# Mutating a minibinder against a DUF2541 domain-containing protein

The target is a DUF2541 domain-containing protein from Sphingomonadales, possibly a single domain of it: MKILPFLVLSLGATALGTATAAQAQAGWRTVGYKTVSRGSDRDTINLRGNMRDRQIRVCALNRPIHFTRLTVRFQNGGVQDLPVRRILNAGTCTAPQKLNGQRRNIAAVNMTYSRFAPGTLPIIRVQAR

The starting design is a 78-residue minibinder: QDPIHFDFGPDEELTLAEVLELIRIMAELENLSAASERRLRAAARRLPGSPPRLSPEELRALRRFMERVAAEERAAAQ

Folding the sequences together gives this model.
């Protein structure tokens, strides 16, 4: 018989607000997930564009992503470049990016990034509100 | 409501481990029930691409299933 006395845990941890799912609390809606194509320096995620959104953000879920360019294409064909030219750490998102013209239907997100070393496949989450 | 799109790329081949990790992450972030997560994992494990990578065709079928399960969960959460 095994004795693992300790209990439950040492959750003397206090906090919780650190790893909270802030996007759910801020009204962010997930519109898509994209796995980064192996060996590619660019990807496009096509979206349905069914809702009018005011802001978009992109999240790196499981490993850092060095975006070199990020653009949004709208349903009417317009394109907006999003200023994100830095490494996005795993588990973090870009700052909210306002879409031109207030409320827009997002048709696609085009992503360009530095090549990844071999390893876990990067996963990207796109959110809008 | 608005569906979630999952995009693996048209010619991308993923290993089973990569697919299971995506399912685990998505289930956590979208608050899928344990039953729905089990359905997705079982579907992925039944694809014949093991031990090599799952083919783009198999991944497209799985993507469609993942989208359906996510839509079911969103509808049930209302």
């Amino acid at each position: 018989m095994k004795i693992l006395p300790f209990l439950v845990l040492s959750l003397g941890a206090t906090a919780l607000g650190t790893a909270t799912a802030a996007q759910a609390q801020a009204g962010w809606r997930t519109v898509g997930y994209k796995t980064v194509s192996r060996g590619s320096d660019r990807d496009t995620i096509n979206l349905r564009g069914n809702m009018r959104d005011r802001q978009i953000r992109v999240c790196a879920l499981n490993r850092p992503i060095h975006f070199t360019r990020l653009t949004v294409r709208f349903q009417n064909g317009g394109v907006q470049d999003l200023p994100v030219r830095r490494i996005l750490n795993a588990g973090t998102c870009t700052a909210p990016q306002k879409l031109n013209g207030q409320r827009r239907n997002i048709a696609a997100v085009n992503m360009t990034y530095s090549r990844f070393a071999p390893g876990t496949l990067p996963i990207i989450r796109v959110q809008a509100r | 409501q608005d569906p979630i799109h999952f995009d693996f790329g048209p010619d991308e081949e993923l290993t089973l481990a990569e697919v299971l990790e995506l399912i685990r992450i998505m289930a956590e972030l979208e608050n899928l029930s344990a039953a729905s997560e089990r359905r997705l994992r079982a579907a992925a494990r039944r694809l014949p691409g093991s031990p090599p990578r799952l083919s783009p065709e198999e991944l497209r079928a799985l993507r469609r299933f993942m989208e359906r399960v996510a839509a079911e969960e969103r509808a049930a959460a209302q």

The binder's first strand pairs with a target strand through backbone hydrogen bonds to target Val31, Tyr33 and Thr35. Its first helix lies across target Tyr33, Leu61, Leu121 and Ile123. Around these contacts, the target's Arg29, Lys34, Arg38 and Arg125 form salt bridges with acidic binder residues.

All structures and binding outcomes here are computed predictions, not measurements. Each variant is built on and compared with the reference, the best design so far.

(1) With F8N and E12L in place, predicted binding falls sharply. In the reference, binder loop residue Phe8 rests against target Thr35, while binder Glu12 engages both the backbone and the charge of target Arg38. The variant cannot be placed reliably on the target. Losing either the ring or the carboxylate could explain this, and the starting design remains the reference.

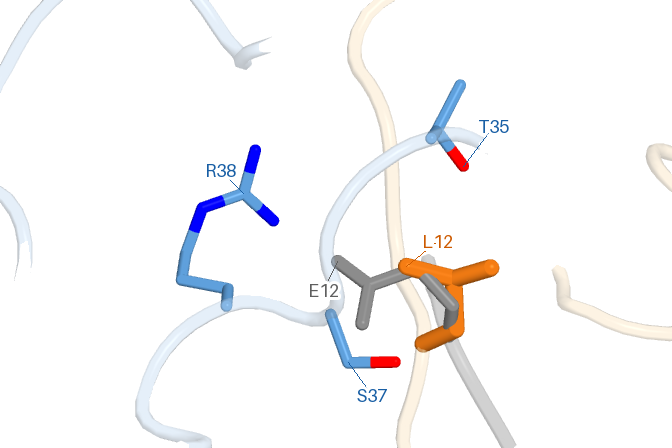
E12L overlaid on the earlier pose, with the old side chain gray, the new one orange, and target Thr35, Ser37 and Arg38 blue. These views use one predicted model apiece and draw its polar contacts as dashes; a bond that most other predictions lack is treated as absent in the text.

(2) H5R with P52D improves predicted binding. On the binder's strand, Arg5 keeps histidine's backbone pairing and contact with target Leu47, but hydrogen-bonds to the target backbone at Asn46 instead of Arg48. Binder Asp2 gains contacts with target Arg48 and Gly49. Binder loop position 52 makes no lasting contact before or after, so H5R is the likelier contributor. Both mutations are carried forward.

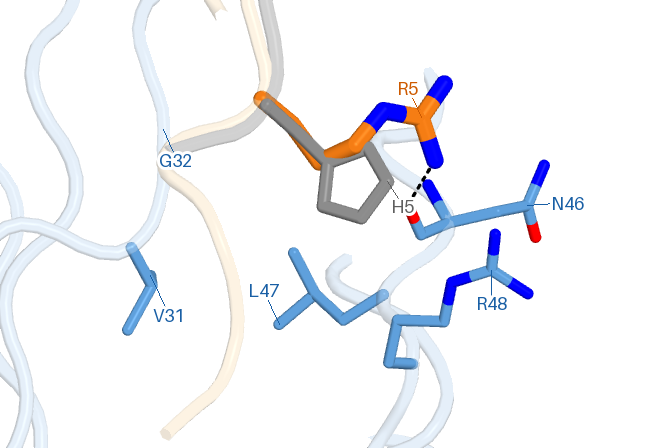
H5R beside target Val31, Asn46, Leu47 and Arg48.

(3) For the D7Q and L29W variant, binding is expected to deteriorate greatly. Binder Gln7 preserves the strand pairing but loses aspartate's salt bridge to target Lys34. On the binder's helix, Trp29 keeps leucine's contacts with target Leu61 and Arg125 and adds Gly91. The salt bridge from binder Glu12 to target Arg38 also disappears. Lost charge pairing or tryptophan's bulk may be responsible, and neither mutation is kept.

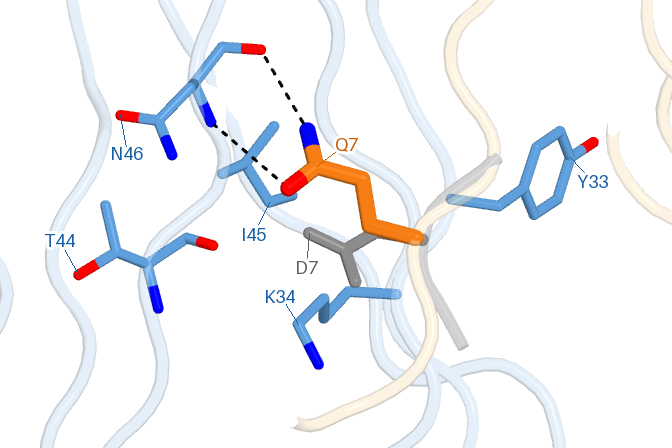
D7Q with target Tyr33, Lys34, Ile45 and Asn46.

(4) The change is D2H with D7F, and the predicted verdict is strongly destabilizing for binding. In the reference, binder Asp2 lies along the target loop from Arg48 to Met51, and binder Asp7 pairs with target Lys34. No dependable pose emerges for the variant, which is discarded. Rings may be poor substitutes for small acids beside this basic surface.

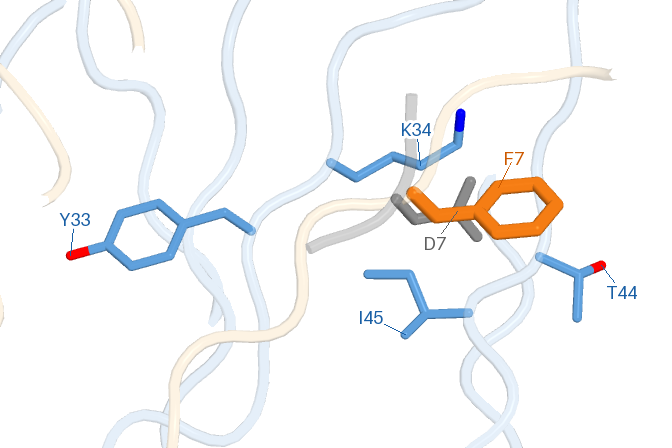
D7F overlaid on the earlier pose, near target Tyr33, Lys34 and Ile45.

(5) With L22F and L29M in place, predicted binding rises. On the binder's helix, Leu22 touches only target Ile123, whereas Phe22 also reaches Tyr33 and Thr35. Binder Met29 stays against target Leu61 and keeps its backbone hydrogen bond to target Arg125, while its packing moves from that arginine to target Tyr33. A broad ring and a flexible hydrophobic chain plausibly cover the sheet more fully. This becomes the reference.

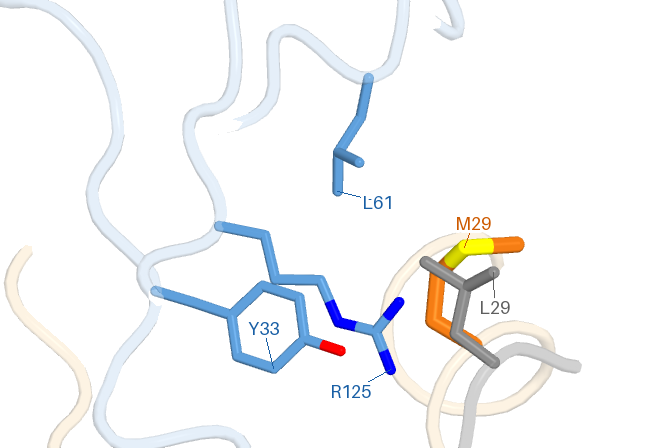
L29M among target Tyr33, Leu61 and Arg125.

(6) D2E with E30D greatly weakens predicted binding. Binder Glu2 forms a salt bridge with target Arg29, but loses hydrogen bonding to target Asn50 and approaches the like charge of target Asp53. On the binder's helix, Asp30 retains glutamate's links to target Tyr33 and Arg125 but no longer reaches Thr30. Binder Met29 also loses its bond to target Arg125. Both charges are conserved, so side-chain length seems to matter. The reference stands.

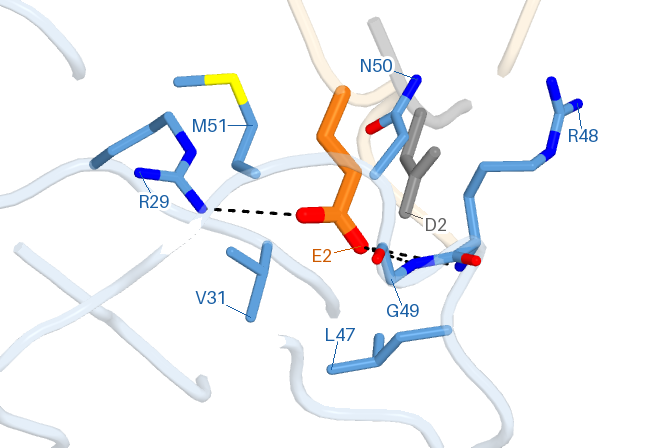
D2E with target Arg29, Arg48, Asn50 and Met51.

(7) For the R5K and D7S variant, modelled binding persists about unchanged. Both binder residues keep their strand pairing. Lys5 still touches target Leu47, though no longer Ile45, and Ser7 rests against target Lys34 without a salt bridge. That bridge therefore looks dispensable, at least in this combination. With no clear gain, the reference is retained.

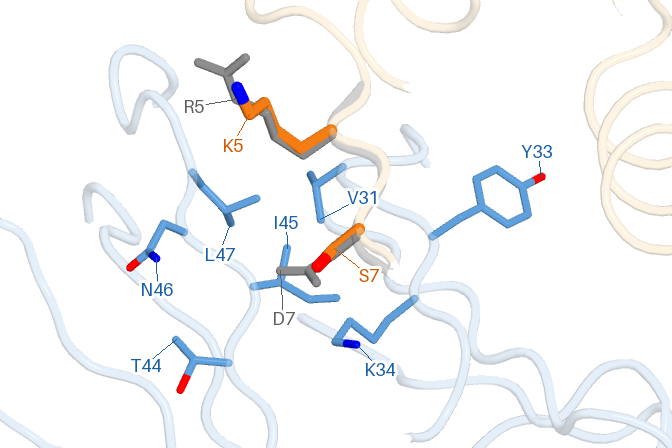
R5K and D7S alongside target Val31, Tyr33, Lys34 and Leu47.

(8) The change is D2E with E28R, and the predicted verdict is roughly neutral for binding. Like aspartate, binder Glu2 hydrogen-bonds to the target backbone at Gly49 and Asn50, now adding Arg48. Binder helix position 28 has no persistent contact in either form. Neither mutation is adopted, but tolerance of D2E here points to E30D as the likelier problem in variant 6.

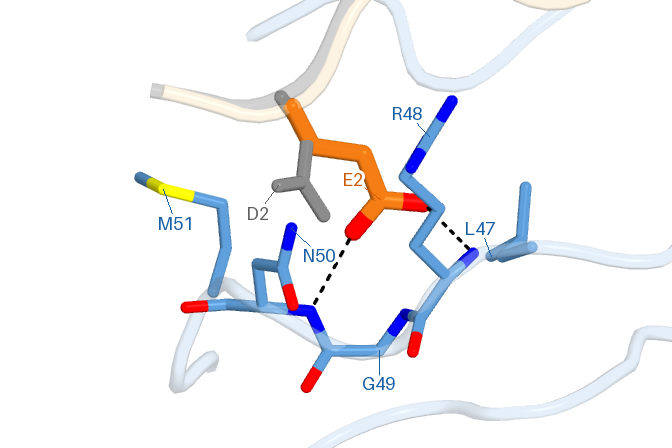
D2E near target Arg48, Gly49 and Asn50, with the old binder overlaid on the new pose.

(9) With R5H and G9E in place, predicted binding falls. Binder His5 keeps the strand pairing but gives up arginine's contacts with target Ile45 and Leu47. Where binder Gly9 only grazes the target, Glu9 forms a salt bridge with target Lys34 and contacts Thr35 and Ser37, but sits near target Asp43. Lost packing or repulsion between the acids may outweigh the gains. Both mutations are dropped.

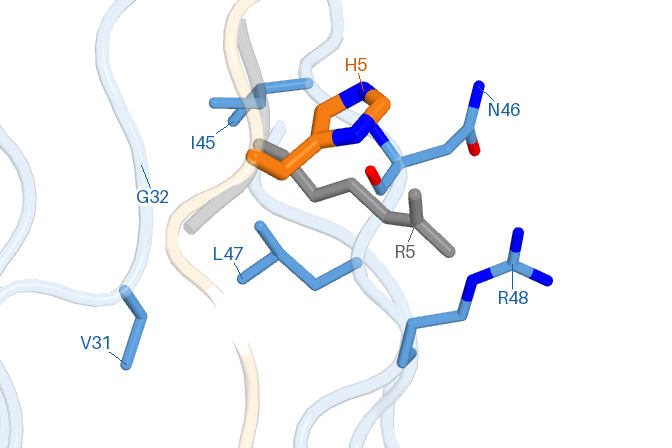
R5H beside target Val31, Ile45, Leu47 and Arg48.

(10) F6A with R74A severely weakens predicted binding. Phe6, on the binder's strand, lies against target Tyr33, which alanine scarcely reaches. Arg74, on the binder's third helix, hydrogen-bonds to the backbone of target Thr30, and alanine loses that link. Each truncation removes an interaction, so either could account for the decline. The reference is unchanged.

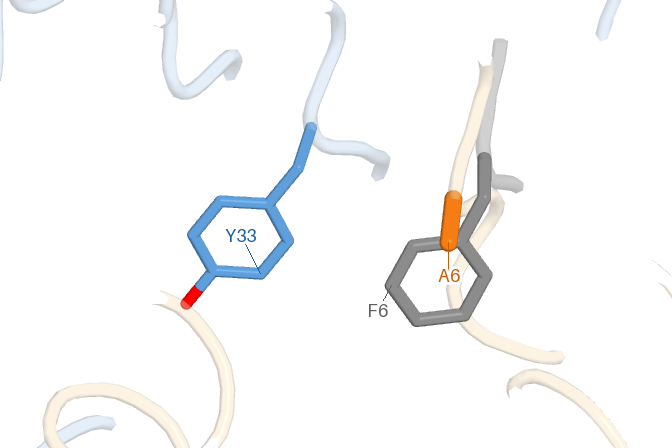
F6A next to target Tyr33.

(11) For the F6I and D7P variant, binding is expected to deteriorate sharply. No trustworthy pose is found, so the old contacts are our only guide. Binder Phe6 meets target Tyr33, and the backbone of binder Asp7 pairs with target Tyr33 and Thr35. Isoleucine removes the ring, while proline lacks an amide hydrogen and probably disrupts the pairing. Neither is kept.

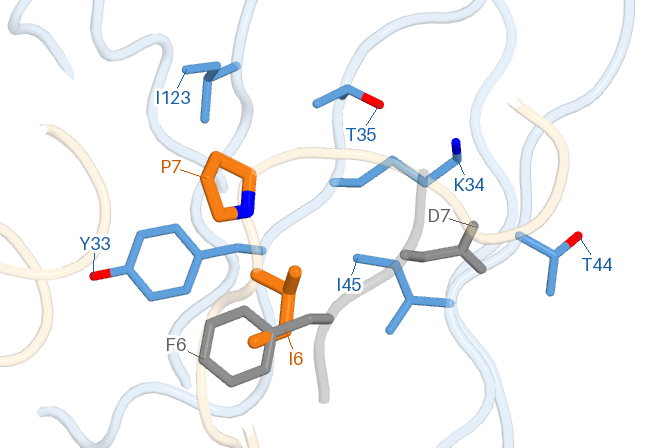
D7P and F6I overlaid on the earlier pose, with target Tyr33, Lys34, Thr35 and Ile123.

(12) The change is D2G with P48A, and the predicted verdict is stabilizing for binding. Binder Gly2 gives up aspartate's hydrogen bonds and merely brushes target Arg29, Asn50 and Met51. Binder loop position 48 has no stable contact either way. Elsewhere, binder Met29 gains packing against target Arg125, and binder Ile25 leaves target Asn62. These contacts do not readily explain the improvement. Both mutations enter the reference.

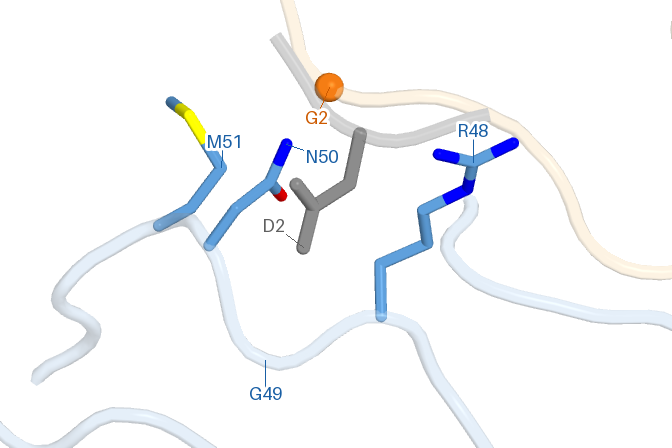
D2G beside target Arg48, Gly49, Asn50 and Met51.

(13) With R5N and D7V in place, predicted binding falls steeply. In the reference, binder Arg5 extends along target Leu47 and Arg48, and binder Asp7 meets target Lys34 and Ile45. Asparagine may be too short, and valine offers the lysine no polar partner, but the variant's placement is too uncertain to check either idea. It is set aside.

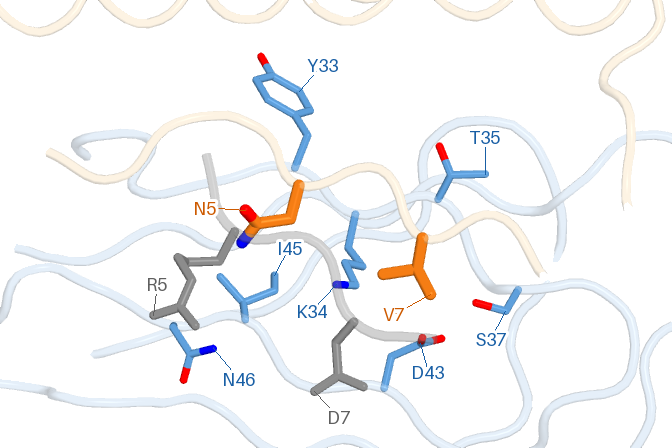
R5N and D7V with target Tyr33, Lys34, Ile45 and Asn46.

(14) F6A with E12P greatly weakens predicted binding. Binder Ala6 again makes only glancing contact with target Tyr33, and binder Pro12 loses glutamate's hold on target Ser37 and Arg38. Added packing by the binder's helix does not appear to compensate, and the reference stays. Every variant lacking binder Phe6 has fared badly, though always with a second mutation present.

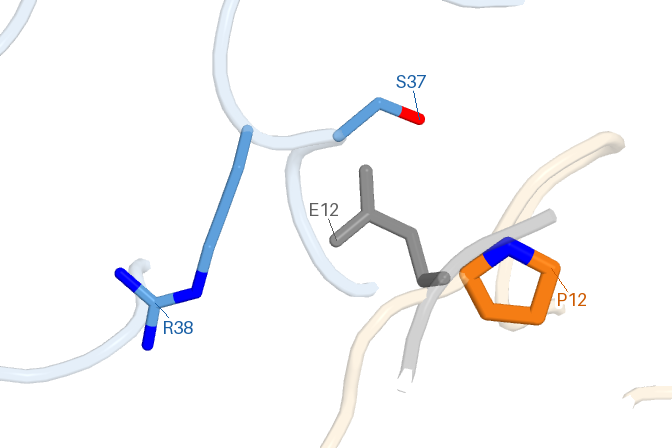
E12P near target Ser37 and Arg38.

(15) For the D7S and E30K variant, modelled binding deteriorates severely. Binder Ser7 keeps the strand pairing and replaces the salt bridge to target Lys34 with a hydrogen bond. Binder Lys30 loses glutamate's contacts with target Thr30, Tyr33 and Arg125, and binder Met29 and Arg74 also lose hydrogen bonds. Because D7S is tolerated in variant 7, charge reversal beside target Arg125 is the likelier cause. The pair is rejected.

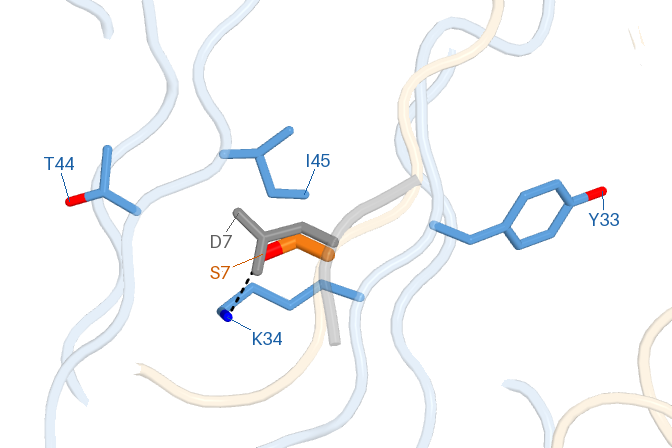
D7S with target Tyr33, Lys34, Thr44 and Ile45.

(16) The change is E30N with R74Y, and the predicted verdict is strongly destabilizing for binding. Binder Asn30 still bonds to target Tyr33 but lacks glutamate's contact with target Thr30 and its salt bridge to Arg125. Binder Tyr74 loses arginine's bond to the backbone of that same threonine. As in variants 6 and 15, letting go of this patch appears costly. The reference holds.

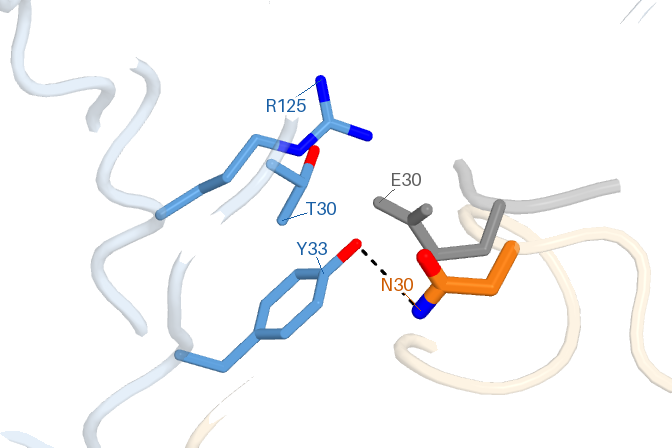
E30N among target Thr30, Tyr33 and Arg125.

(17) With E18N and F22S in place, predicted binding falls a long way. On the binder's helix, Asn18 still touches target Leu121 but loses the salt bridge to target Arg38. Binder Ser22 offers a hydrogen bond to target Thr35 in place of phenylalanine's packing across target Tyr33, Thr35 and Ile123. The binder shifts position, plausibly because both charge pairing and hydrophobic cover are reduced. Neither mutation is retained.

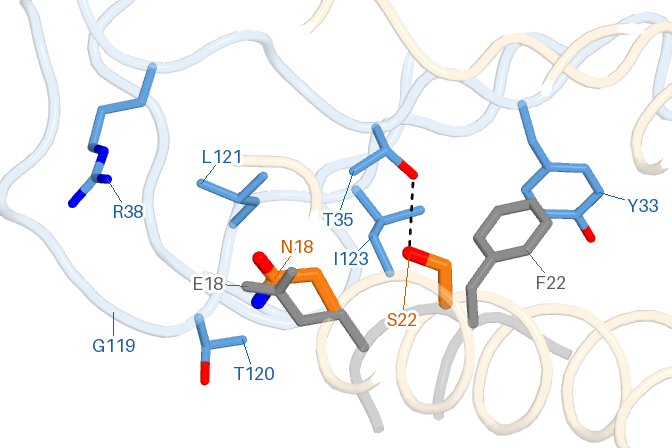
F22S and E18N with target Tyr33, Thr35, Arg38, Leu121 and Ile123.

(18) E12K with E18Q weakens predicted binding. Both binder glutamates form salt bridges with target Arg38 in the reference. Afterwards, binder Lys12 touches only target Ser37, binder Gln18 hardly meets target Leu121, and the backbone of binder Glu13 loses its bond to target Arg38. This arginine seems to prefer acidic neighbours, and the reference is kept.

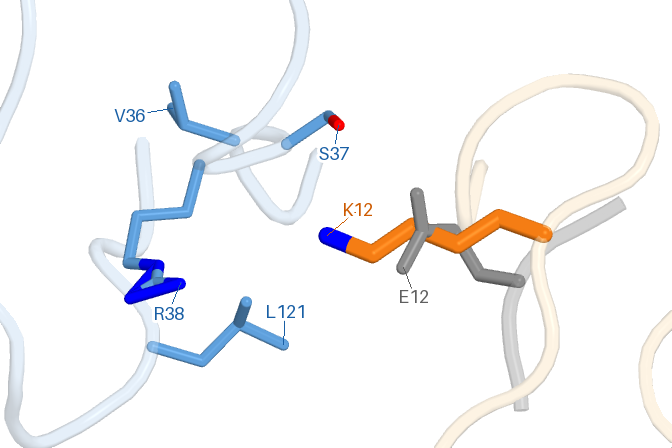
E12K near target Val36, Ser37, Arg38 and Leu121.

The best design overall is variant 12, which carries D2G, H5R, L22F, L29M, P48A and P52D. It is predicted to bind far better than the starting design, and its interface is modelled with confidence.

Its sequence is: QGPIRFDFGPDEELTLAEVLEFIRIMAEMENLSAASERRLRAAARRLAGSPDRLSPEELRALRRFMERVAAEERAAAQ

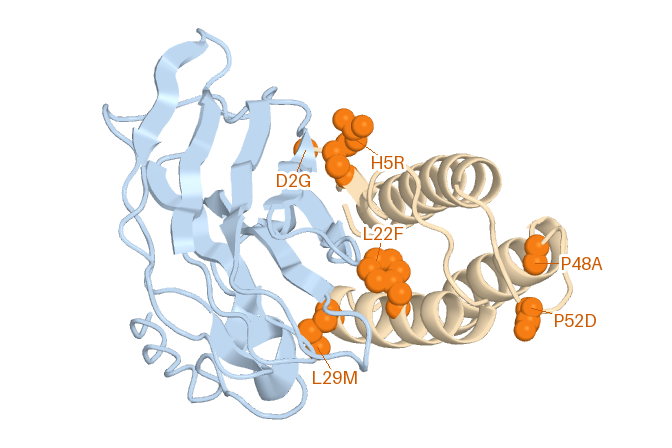
The whole final complex, with the target pale blue, the binder pale orange, and side chains that differ from the start as orange spheres.

The predictions favor a binder strand that pairs with target Val31, Tyr33 and Thr35. Along that strand, they favor a long arginine or lysine at position 5 against target Leu47, phenylalanine at 6 against target Tyr33, and a small polar aspartate or serine at 7 beside target Lys34. Since the mutations come in pairs, preferences at single positions remain inferences.

On the binder's helix, the favored combination is Phe22 and Met29, which join Ile25 and Met26 in covering the target surface around Tyr33, Leu61 and Ile123. Acids flank this patch: binder Glu12 and Glu18 pair with target Arg38, and binder Glu30 has the length and charge to span target Thr30, Tyr33 and Arg125. Binder Phe8 and Arg74 also seem worth keeping, whereas position 2 can do without a side chain.

The predictions argue against proline in the binder's paired strand, bulky or hydrophobic residues at position 7, and small replacements for the rings at 6 and 22. They also disfavor shortening binder Glu30, and neutralizing or reversing the acids that face target Arg38 and Arg125.